# Changing a minibinder against a BON domain-containing protein

The target is a BON domain-containing protein from Rhizobiaceae.

Target sequence: MVFKEGTFHGEVPEHFDGPHPALLETAVADALAAAGTIDPSDVAVTCEKGTVFLTGRVGSPEEIERAIAIAASVAGVKAVESKLSAG

Starting binder: SLSDREVRELLEEYEEFARESADEVERMIRRARSREELEAALERIKYVQLNLVYALERIERAESPSRESAYRILRELSTTFVNNVMKIRKRLNQ

Computed backbone of the complex, before any changes:
Amino acid sequence: MVFKEGTFHGEVPEHFDGPHPALLETAVADALAAAGTIDPSDVAVTCEKGTVFLTGRVGSPEEIERAIAIAASVAGVKAVESKLSAG
Amino acid sequence: SLSDREVRELLEEYEEFARESADEVERMIRRARSREELEAALERIKYVQLNLVYALERIERAESPSRESAYRILRELSTTFVNNVMKIRKRLNQ
Repeated sequence: MVFKEGTFHGEVPEHFDGPHPALLETAVADALAAAGTIDPSDVAVTCEKGTVFLTGRVGSPEEIERAIAIAASVAGVKAVESKLSAG
Repeated sequence: SLSDREVRELLEEYEEFARESADEVERMIRRARSREELEAALERIKYVQLNLVYALERIERAESPSRESAYRILRELSTTFVNNVMKIRKRLNQ
């Protein structure tokens, strides 16, 4: 087993049909943080059914627009909903 | 297909792995002193999430009542890992 011994040996299923919400959330978080154009320290990312929800705080209204654009660019994201505040 | 007993055993291992992995990632971030060590923490996050998703898919295929618990555990861990990824990347950008 992947965790110890058992049924998982670190193998990837051959037919994964798109990113699980948990994988998508961390991919979006990584993209936001890696872009270098926003400070994502107070941004929370969640995902349900391909919609990414951004909440929390960024440094300016321009950073809100950048965060939405970056999140929308990640493969598997179908929509972005923002409740970010600037300040 | 997994039996009910196999699903319960898998859920127990899944839960233990999730908790231990969250603690390990936090320690890796806290102790990291180099870019390579920070990148290792990012890779550990990816590894942990991938394995938990595949375990969840096995539980879901069995259509067990345990699938709700497994999903909740994964979602709670994902929130923690999002925060960890952001902390790691902030340090990598410095």

All structures here are computed, and each outcome is a prediction drawn from the modelled interface rather than a measurement.

Round 1. Changing the binder's tyrosine 54 to methionine ranks worse than the starting design, which remains the reference for comparison. In helix 2, Tyr54 rests against target Pro13, and aromatic rings often pair well with proline. Methionine may fit less well, but the variant cannot be placed reliably on the target.

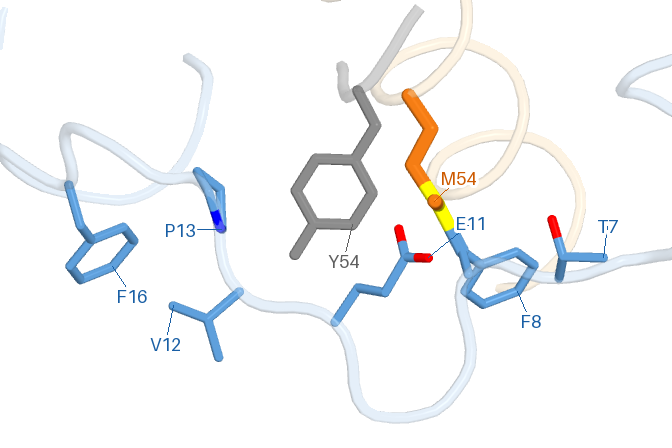
Tyrosine 54 to methionine near target Pro13 and Phe16, with the old side chain gray, the new one orange and target residues blue. These views use one predicted model apiece and draw its polar contacts as dashes; the text counts only contacts that most of the models share.

Round 2. With leucine 56 to lysine and serine 78 to methionine, predicted binding is much weaker. The binder's Leu56 meets target His20, while Ser78, in helix 3, touches target Ala22 and hydrogen-bonds to Glu25. Added charge or added bulk could be responsible, but the new pose is too uncertain to tell.

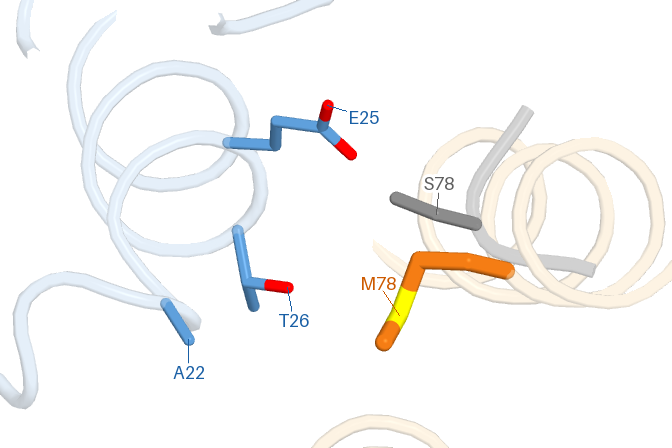
Serine 78 to methionine, beside target Ala22, Glu25 and Thr26.

Round 3. Valine 53 to serine, together with valine 82 to phenylalanine, ranks far lower. The binder's Val53 sits against target His20 and Leu23, and Val82 against target Glu25, Thr26 and Ala29. Serine offers less nonpolar surface and phenylalanine may crowd the target helix, though no dependable pose supports either explanation.

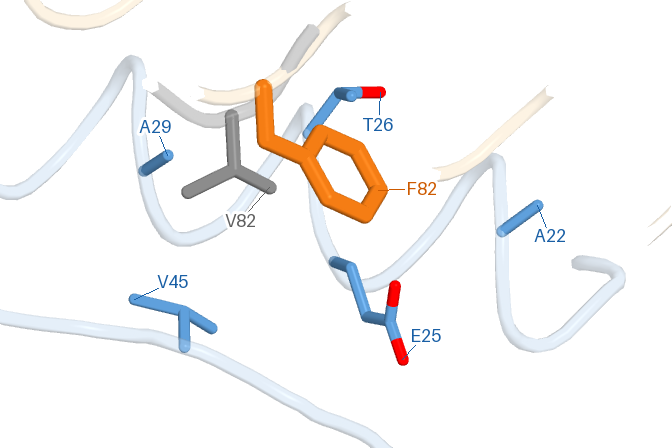
Valine 82 to phenylalanine, overlaid on the reference pose near target Glu25, Thr26 and Ala29.

Round 4. Combining asparagine 51 to histidine with tyrosine 71 to phenylalanine is predicted to weaken binding. In the reference, binder Asn51 touches target Phe3 and binder Tyr71 touches target His20. One change adds a ring and the other removes a hydroxyl, but their effects cannot be separated and the new contacts are unresolved.

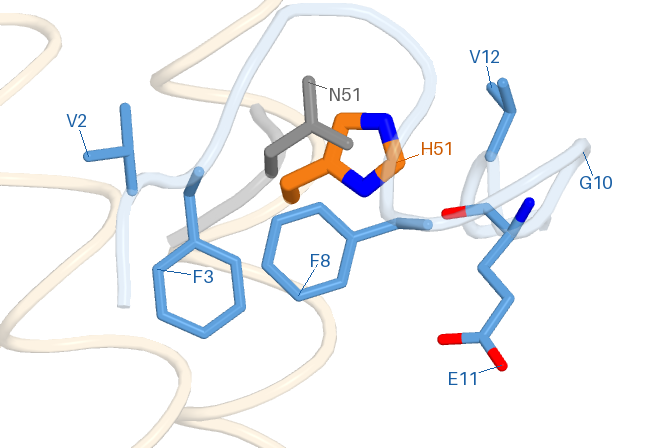
Asparagine 51 to histidine, near target Phe3 and Phe8.

Round 5. After leucine 74 to lysine and arginine 75 to methionine, the modelled interaction gets much weaker. In helix 3, Leu74 lies against target His20 and Ala22, while Arg75 forms salt bridges with target Glu25 and Glu48 and hydrogen-bonds to the Cys47 backbone. The variant has no reliable pose, but uncharged methionine cannot make those bridges, which plausibly contributes.

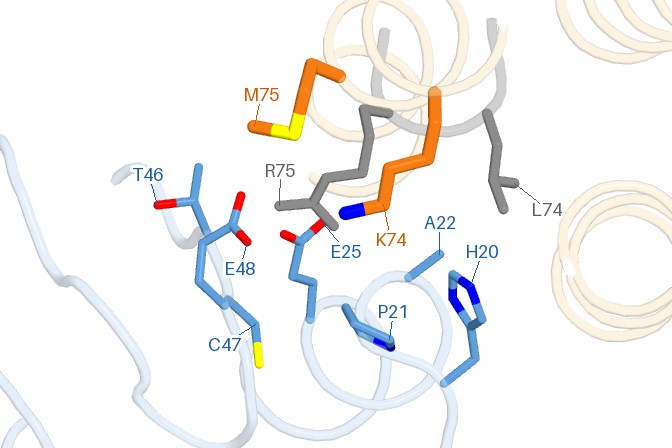
Leucine 74 to lysine and arginine 75 to methionine, with target His20, Glu25 and Glu48.

Round 6. Arginine 75 to tyrosine with serine 78 to asparagine ranks lower. Both original side chains engage target Glu25. Their replacements can still hydrogen-bond, so the missing positive charge is a reasonable suspect, although the variant's placement is uncertain.

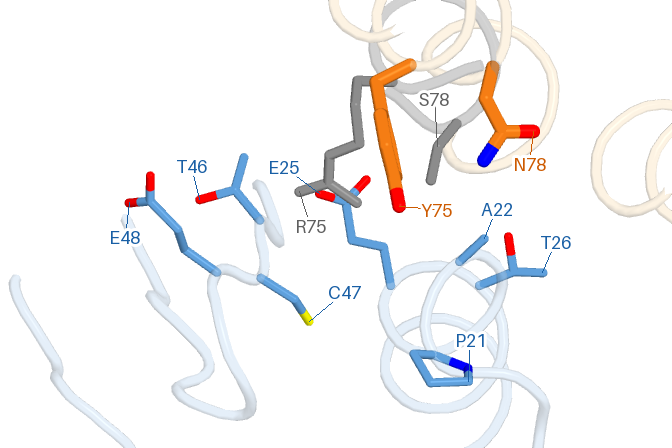
Arginine 75 to tyrosine and serine 78 to asparagine, near target Ala22, Glu25 and Glu48.

Round 7. The pairing of asparagine 51 to serine and asparagine 93 to phenylalanine ranks worse. Serine may fall short of target Phe3, and a phenylalanine side chain cannot reproduce the hydrogen bond from binder Asn93 to the backbone of target Ala33. Without a trustworthy pose, the cause stays open.

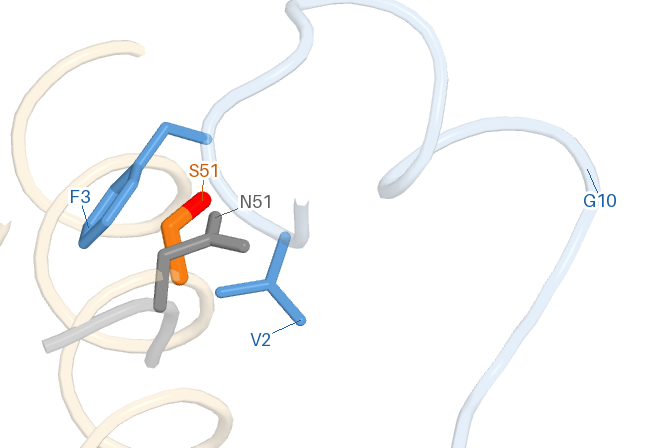
Asparagine 51 to serine, beside target Val2, Phe3 and Gly10.

Round 8. Valine 53 to alanine with threonine 79 to lysine ranks better, and both changes enter the reference. Binder Ala53 still meets target His20 and Leu23. In helix 3, Thr79 has no consistent partner, whereas Lys79 forms a salt bridge with target Glu25. The pose also shifts: binder Tyr14 and Asn51 gain contact with target Phe8, while binder Gln49 and Leu74 lose contact with target Ala22. The bridge is an appealing explanation, but neither change is tested alone.

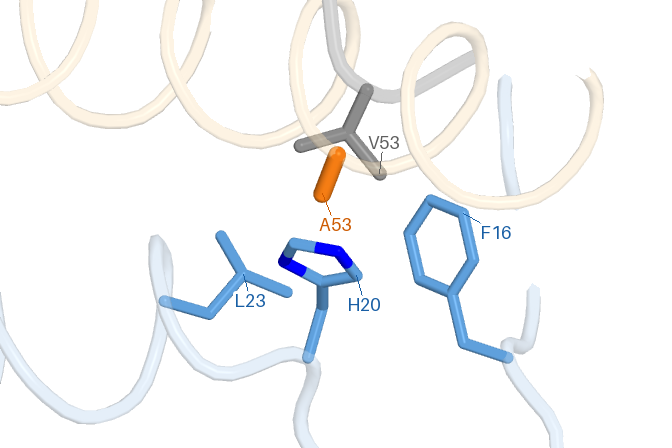
Valine 53 to alanine, with target Phe16, His20 and Leu23.

Round 9. Changing lysine 79 to arginine is predicted to strengthen binding, giving a new reference. Binder Arg79 keeps the bridge to target Glu25, adds one to Glu48 and lies against Thr46. Its broad guanidinium group probably spans this acidic patch better than lysine's amine does. Elsewhere, binder Leu50, Tyr54 and Glu60 gain contacts with target Gly6, Thr7 and His20, respectively.

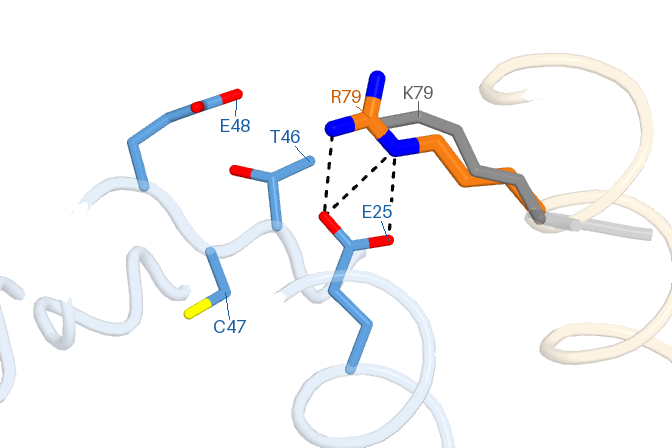
Lysine 79 to arginine, near target Glu25, Thr46 and Glu48.

Round 10. With asparagine 51 to leucine, the modelled interaction gets weaker. Leucine still touches target Phe8 but loses asparagine's hydrogen bond to that residue's backbone, along with contact to target Thr7. The side chains are similar in size, which suggests that the polar amide matters here.

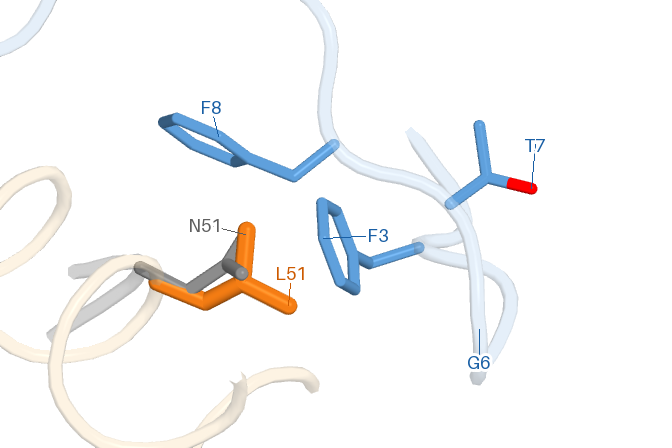
Asparagine 51 to leucine, beside target Thr7 and Phe8.

Round 11. Arginine 89 to tyrosine ranks far worse. Near the end of helix 3, Arg89 forms a salt bridge with target Asp30 and lies across Ala33 and Ala34. Tyrosine keeps the alanine contacts and hydrogen-bonds to the aspartate, so a neutral hydrogen bond appears to be a poor substitute for the charge pair.

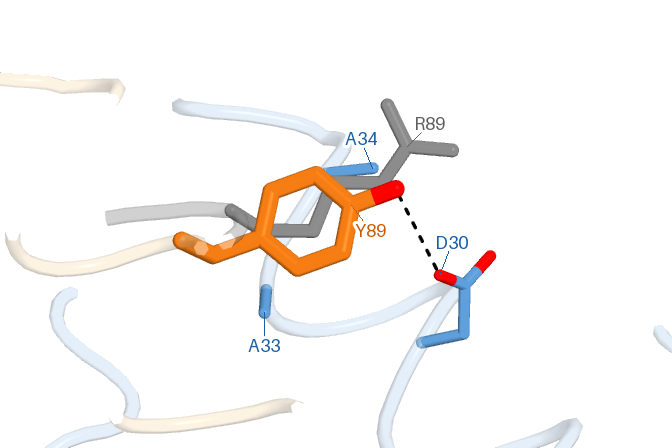
Arginine 89 to tyrosine, with target Asp30, Ala33 and Ala34.

Round 12. On changing valine 82 to alanine, predicted binding is much weaker. Binder Val82 fits against target Glu25 and Thr26, while alanine reaches only the threonine. Contacts with target Gly6, Thr7 and Phe8 are lost elsewhere too. Valine's branched side chain probably fills space that helps seat helix 3.

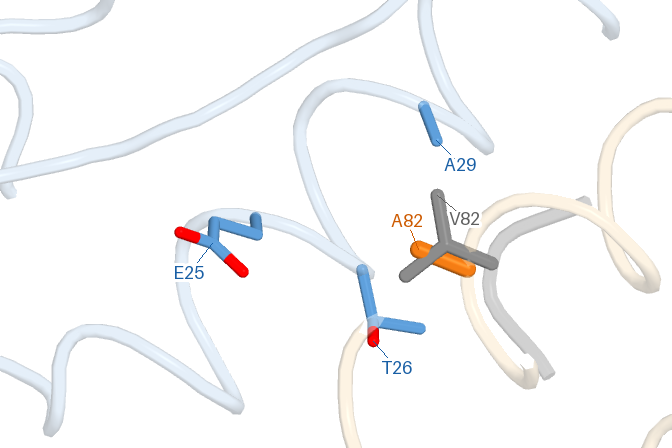
Valine 82 to alanine, near target Glu25, Thr26 and Ala29.

Round 13. Valine 85 to histidine ranks far lower. About a helical turn beyond position 82, binder Val85 leans on target Asp30. A larger, polar ring may not fit between the helices, though the variant's pose is too doubtful to show this.

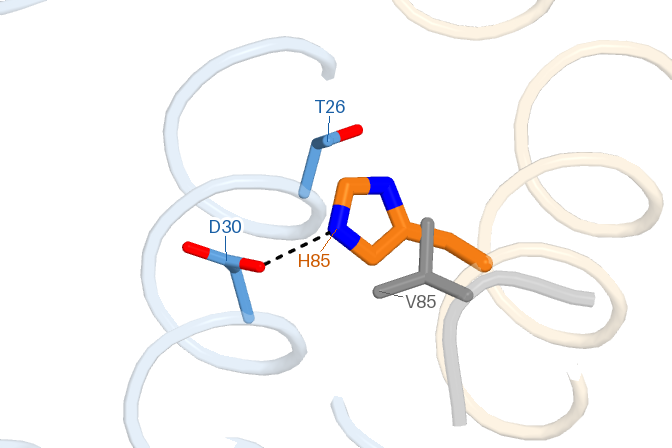
Valine 85 to histidine, beside target Thr26 and Asp30.

Round 14. With lysine 46 to serine and leucine 50 to asparagine, both in helix 2, the design ranks higher and becomes the reference. Position 46 makes no lasting target contact before or after. Leu50 rests on target Glu5, Gly6 and Pro13, whereas Asn50 only grazes target Leu23. Other contacts with target Thr7 and Phe8 also disappear, so the contacts do not explain the gain.

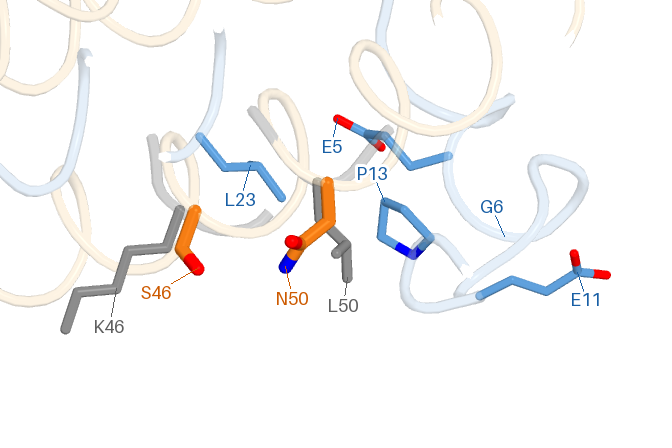
Lysine 46 to serine and leucine 50 to asparagine, with target Glu5, Gly6, Pro13 and Leu23.

Round 15. Lysine 87 to arginine plus arginine 89 to tryptophan is predicted to weaken binding greatly. Neither side chain at binder position 87 consistently reaches the target. Trp89 trades the salt bridge with target Asp30 for a hydrogen bond and loses contact with Ala34, making it the likelier cause.

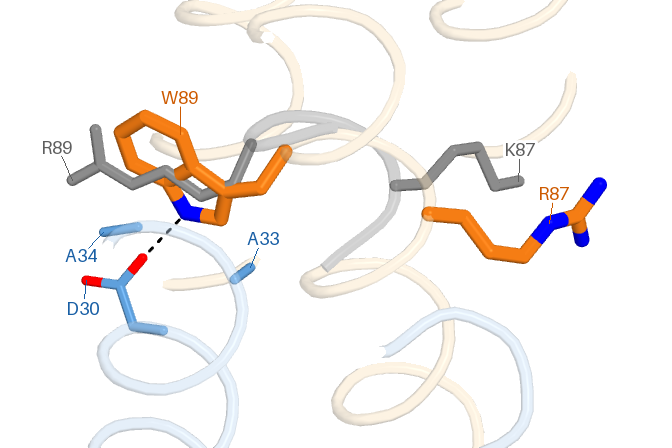
Lysine 87 to arginine and arginine 89 to tryptophan, with target Asp30, Ala33 and Ala34.

Round 16. Arginine 89 to tryptophan alone ranks far worse. No reliable pose emerges, but this change is evidently enough for a large drop without any change at binder position 87. Losing the charge opposite target Asp30 is again the probable reason.

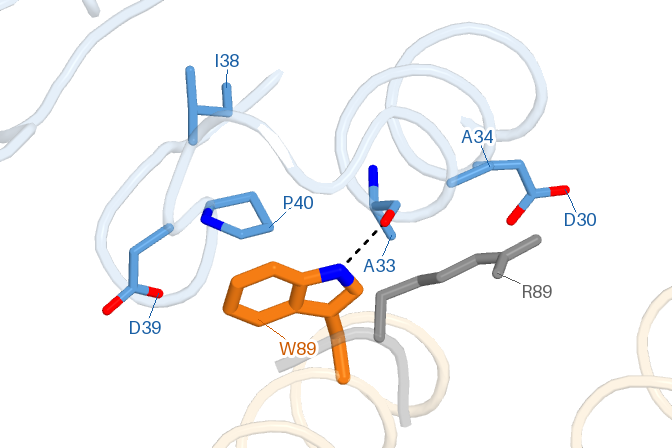
Arginine 89 to tryptophan, near target Asp30, Ala33, Ala34 and Pro40.

Round 17. When leucine 11 to phenylalanine accompanies arginine 89 to tryptophan, the modelled interaction gets far weaker. Position 11, in helix 1, has no stable target contact either way. Here binder Trp89 hydrogen-bonds to target Asp30 and covers both Ala33 and Ala34, suggesting that retained packing cannot make up for the charge.

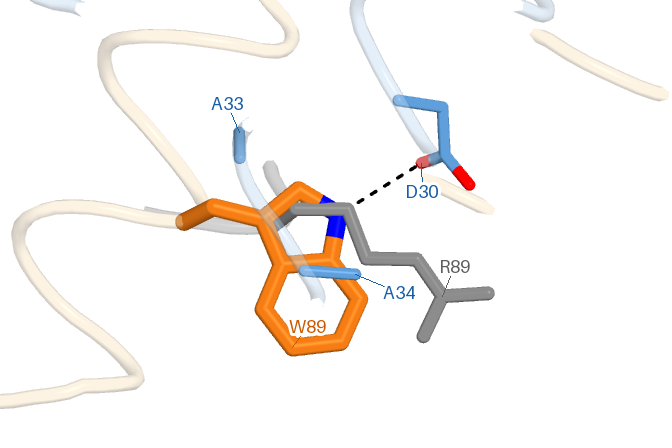
Arginine 89 to tryptophan, beside target Asp30, Ala33 and Ala34.

Round 18. Arginine 75 to histidine ranks far lower. Histidine touches target Ala22 and hydrogen-bonds to Glu25, but arginine's salt bridges to target Glu25 and Glu48 and its bond to the Cys47 backbone are gone. Histidine is shorter and mostly neutral, so this result, consistent with rounds 5 and 6, points to a need for reach and positive charge.

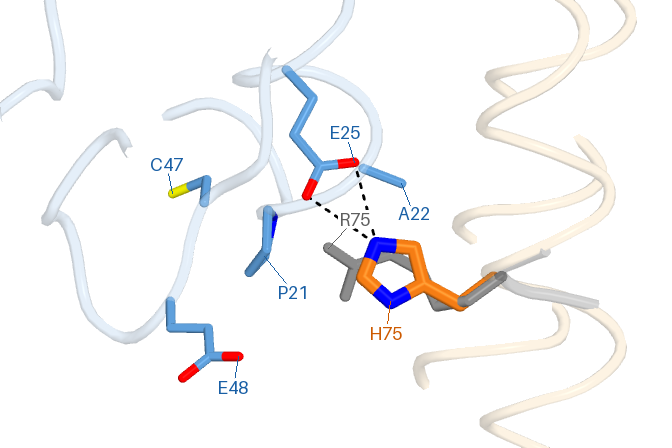
Arginine 75 to histidine, with target Ala22, Glu25, Cys47 and Glu48.

The best design is the reference from round 14, which ranks far better than the start and has a confidently predicted interface. It carries lysine 46 to serine, leucine 50 to asparagine, valine 53 to alanine and threonine 79 to arginine.

Final binder: SLSDREVRELLEEYEEFARESADEVERMIRRARSREELEAALERISYVQNNLAYALERIERAESPSRESAYRILRELSRTFVNNVMKIRKRLNQ

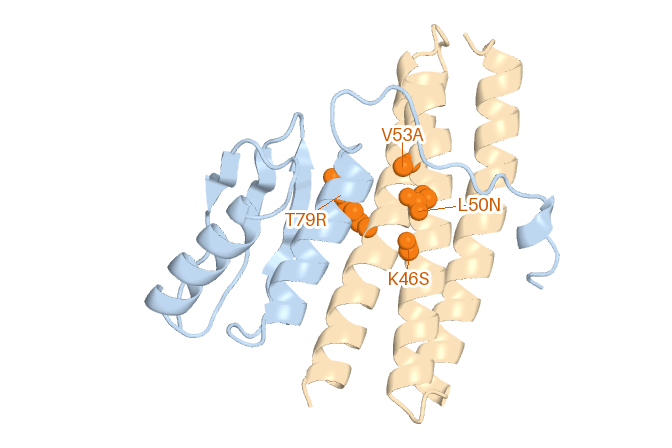
The final complex, with the target pale blue, the binder pale orange and side chains that differ from the start as orange spheres.

Against this target, the predictions favor long, positively charged side chains along binder helix 3: Arg75 and Arg79 facing target Glu25 and Glu48, and Arg89 facing target Asp30. Between them, they favor compact nonpolar valines at binder positions 82 and 85. In the final model, binder Lys90 also pairs with target Asp39, and binder Asn93 bonds to the backbone of target Ala33.

Around this core, binder Ala53, Leu56 and Tyr71 gather at target His20, while binder Tyr14 and Phe17 meet target Phe8. Asparagine is preferred to leucine at binder position 51, although it is not among the final model's steady contacts. Above all, the predictions argue against replacing binder Arg75 or Arg89 with neutral side chains, even ones that hydrogen-bond, shrinking Val82 to alanine, or putting histidine in place of Val85.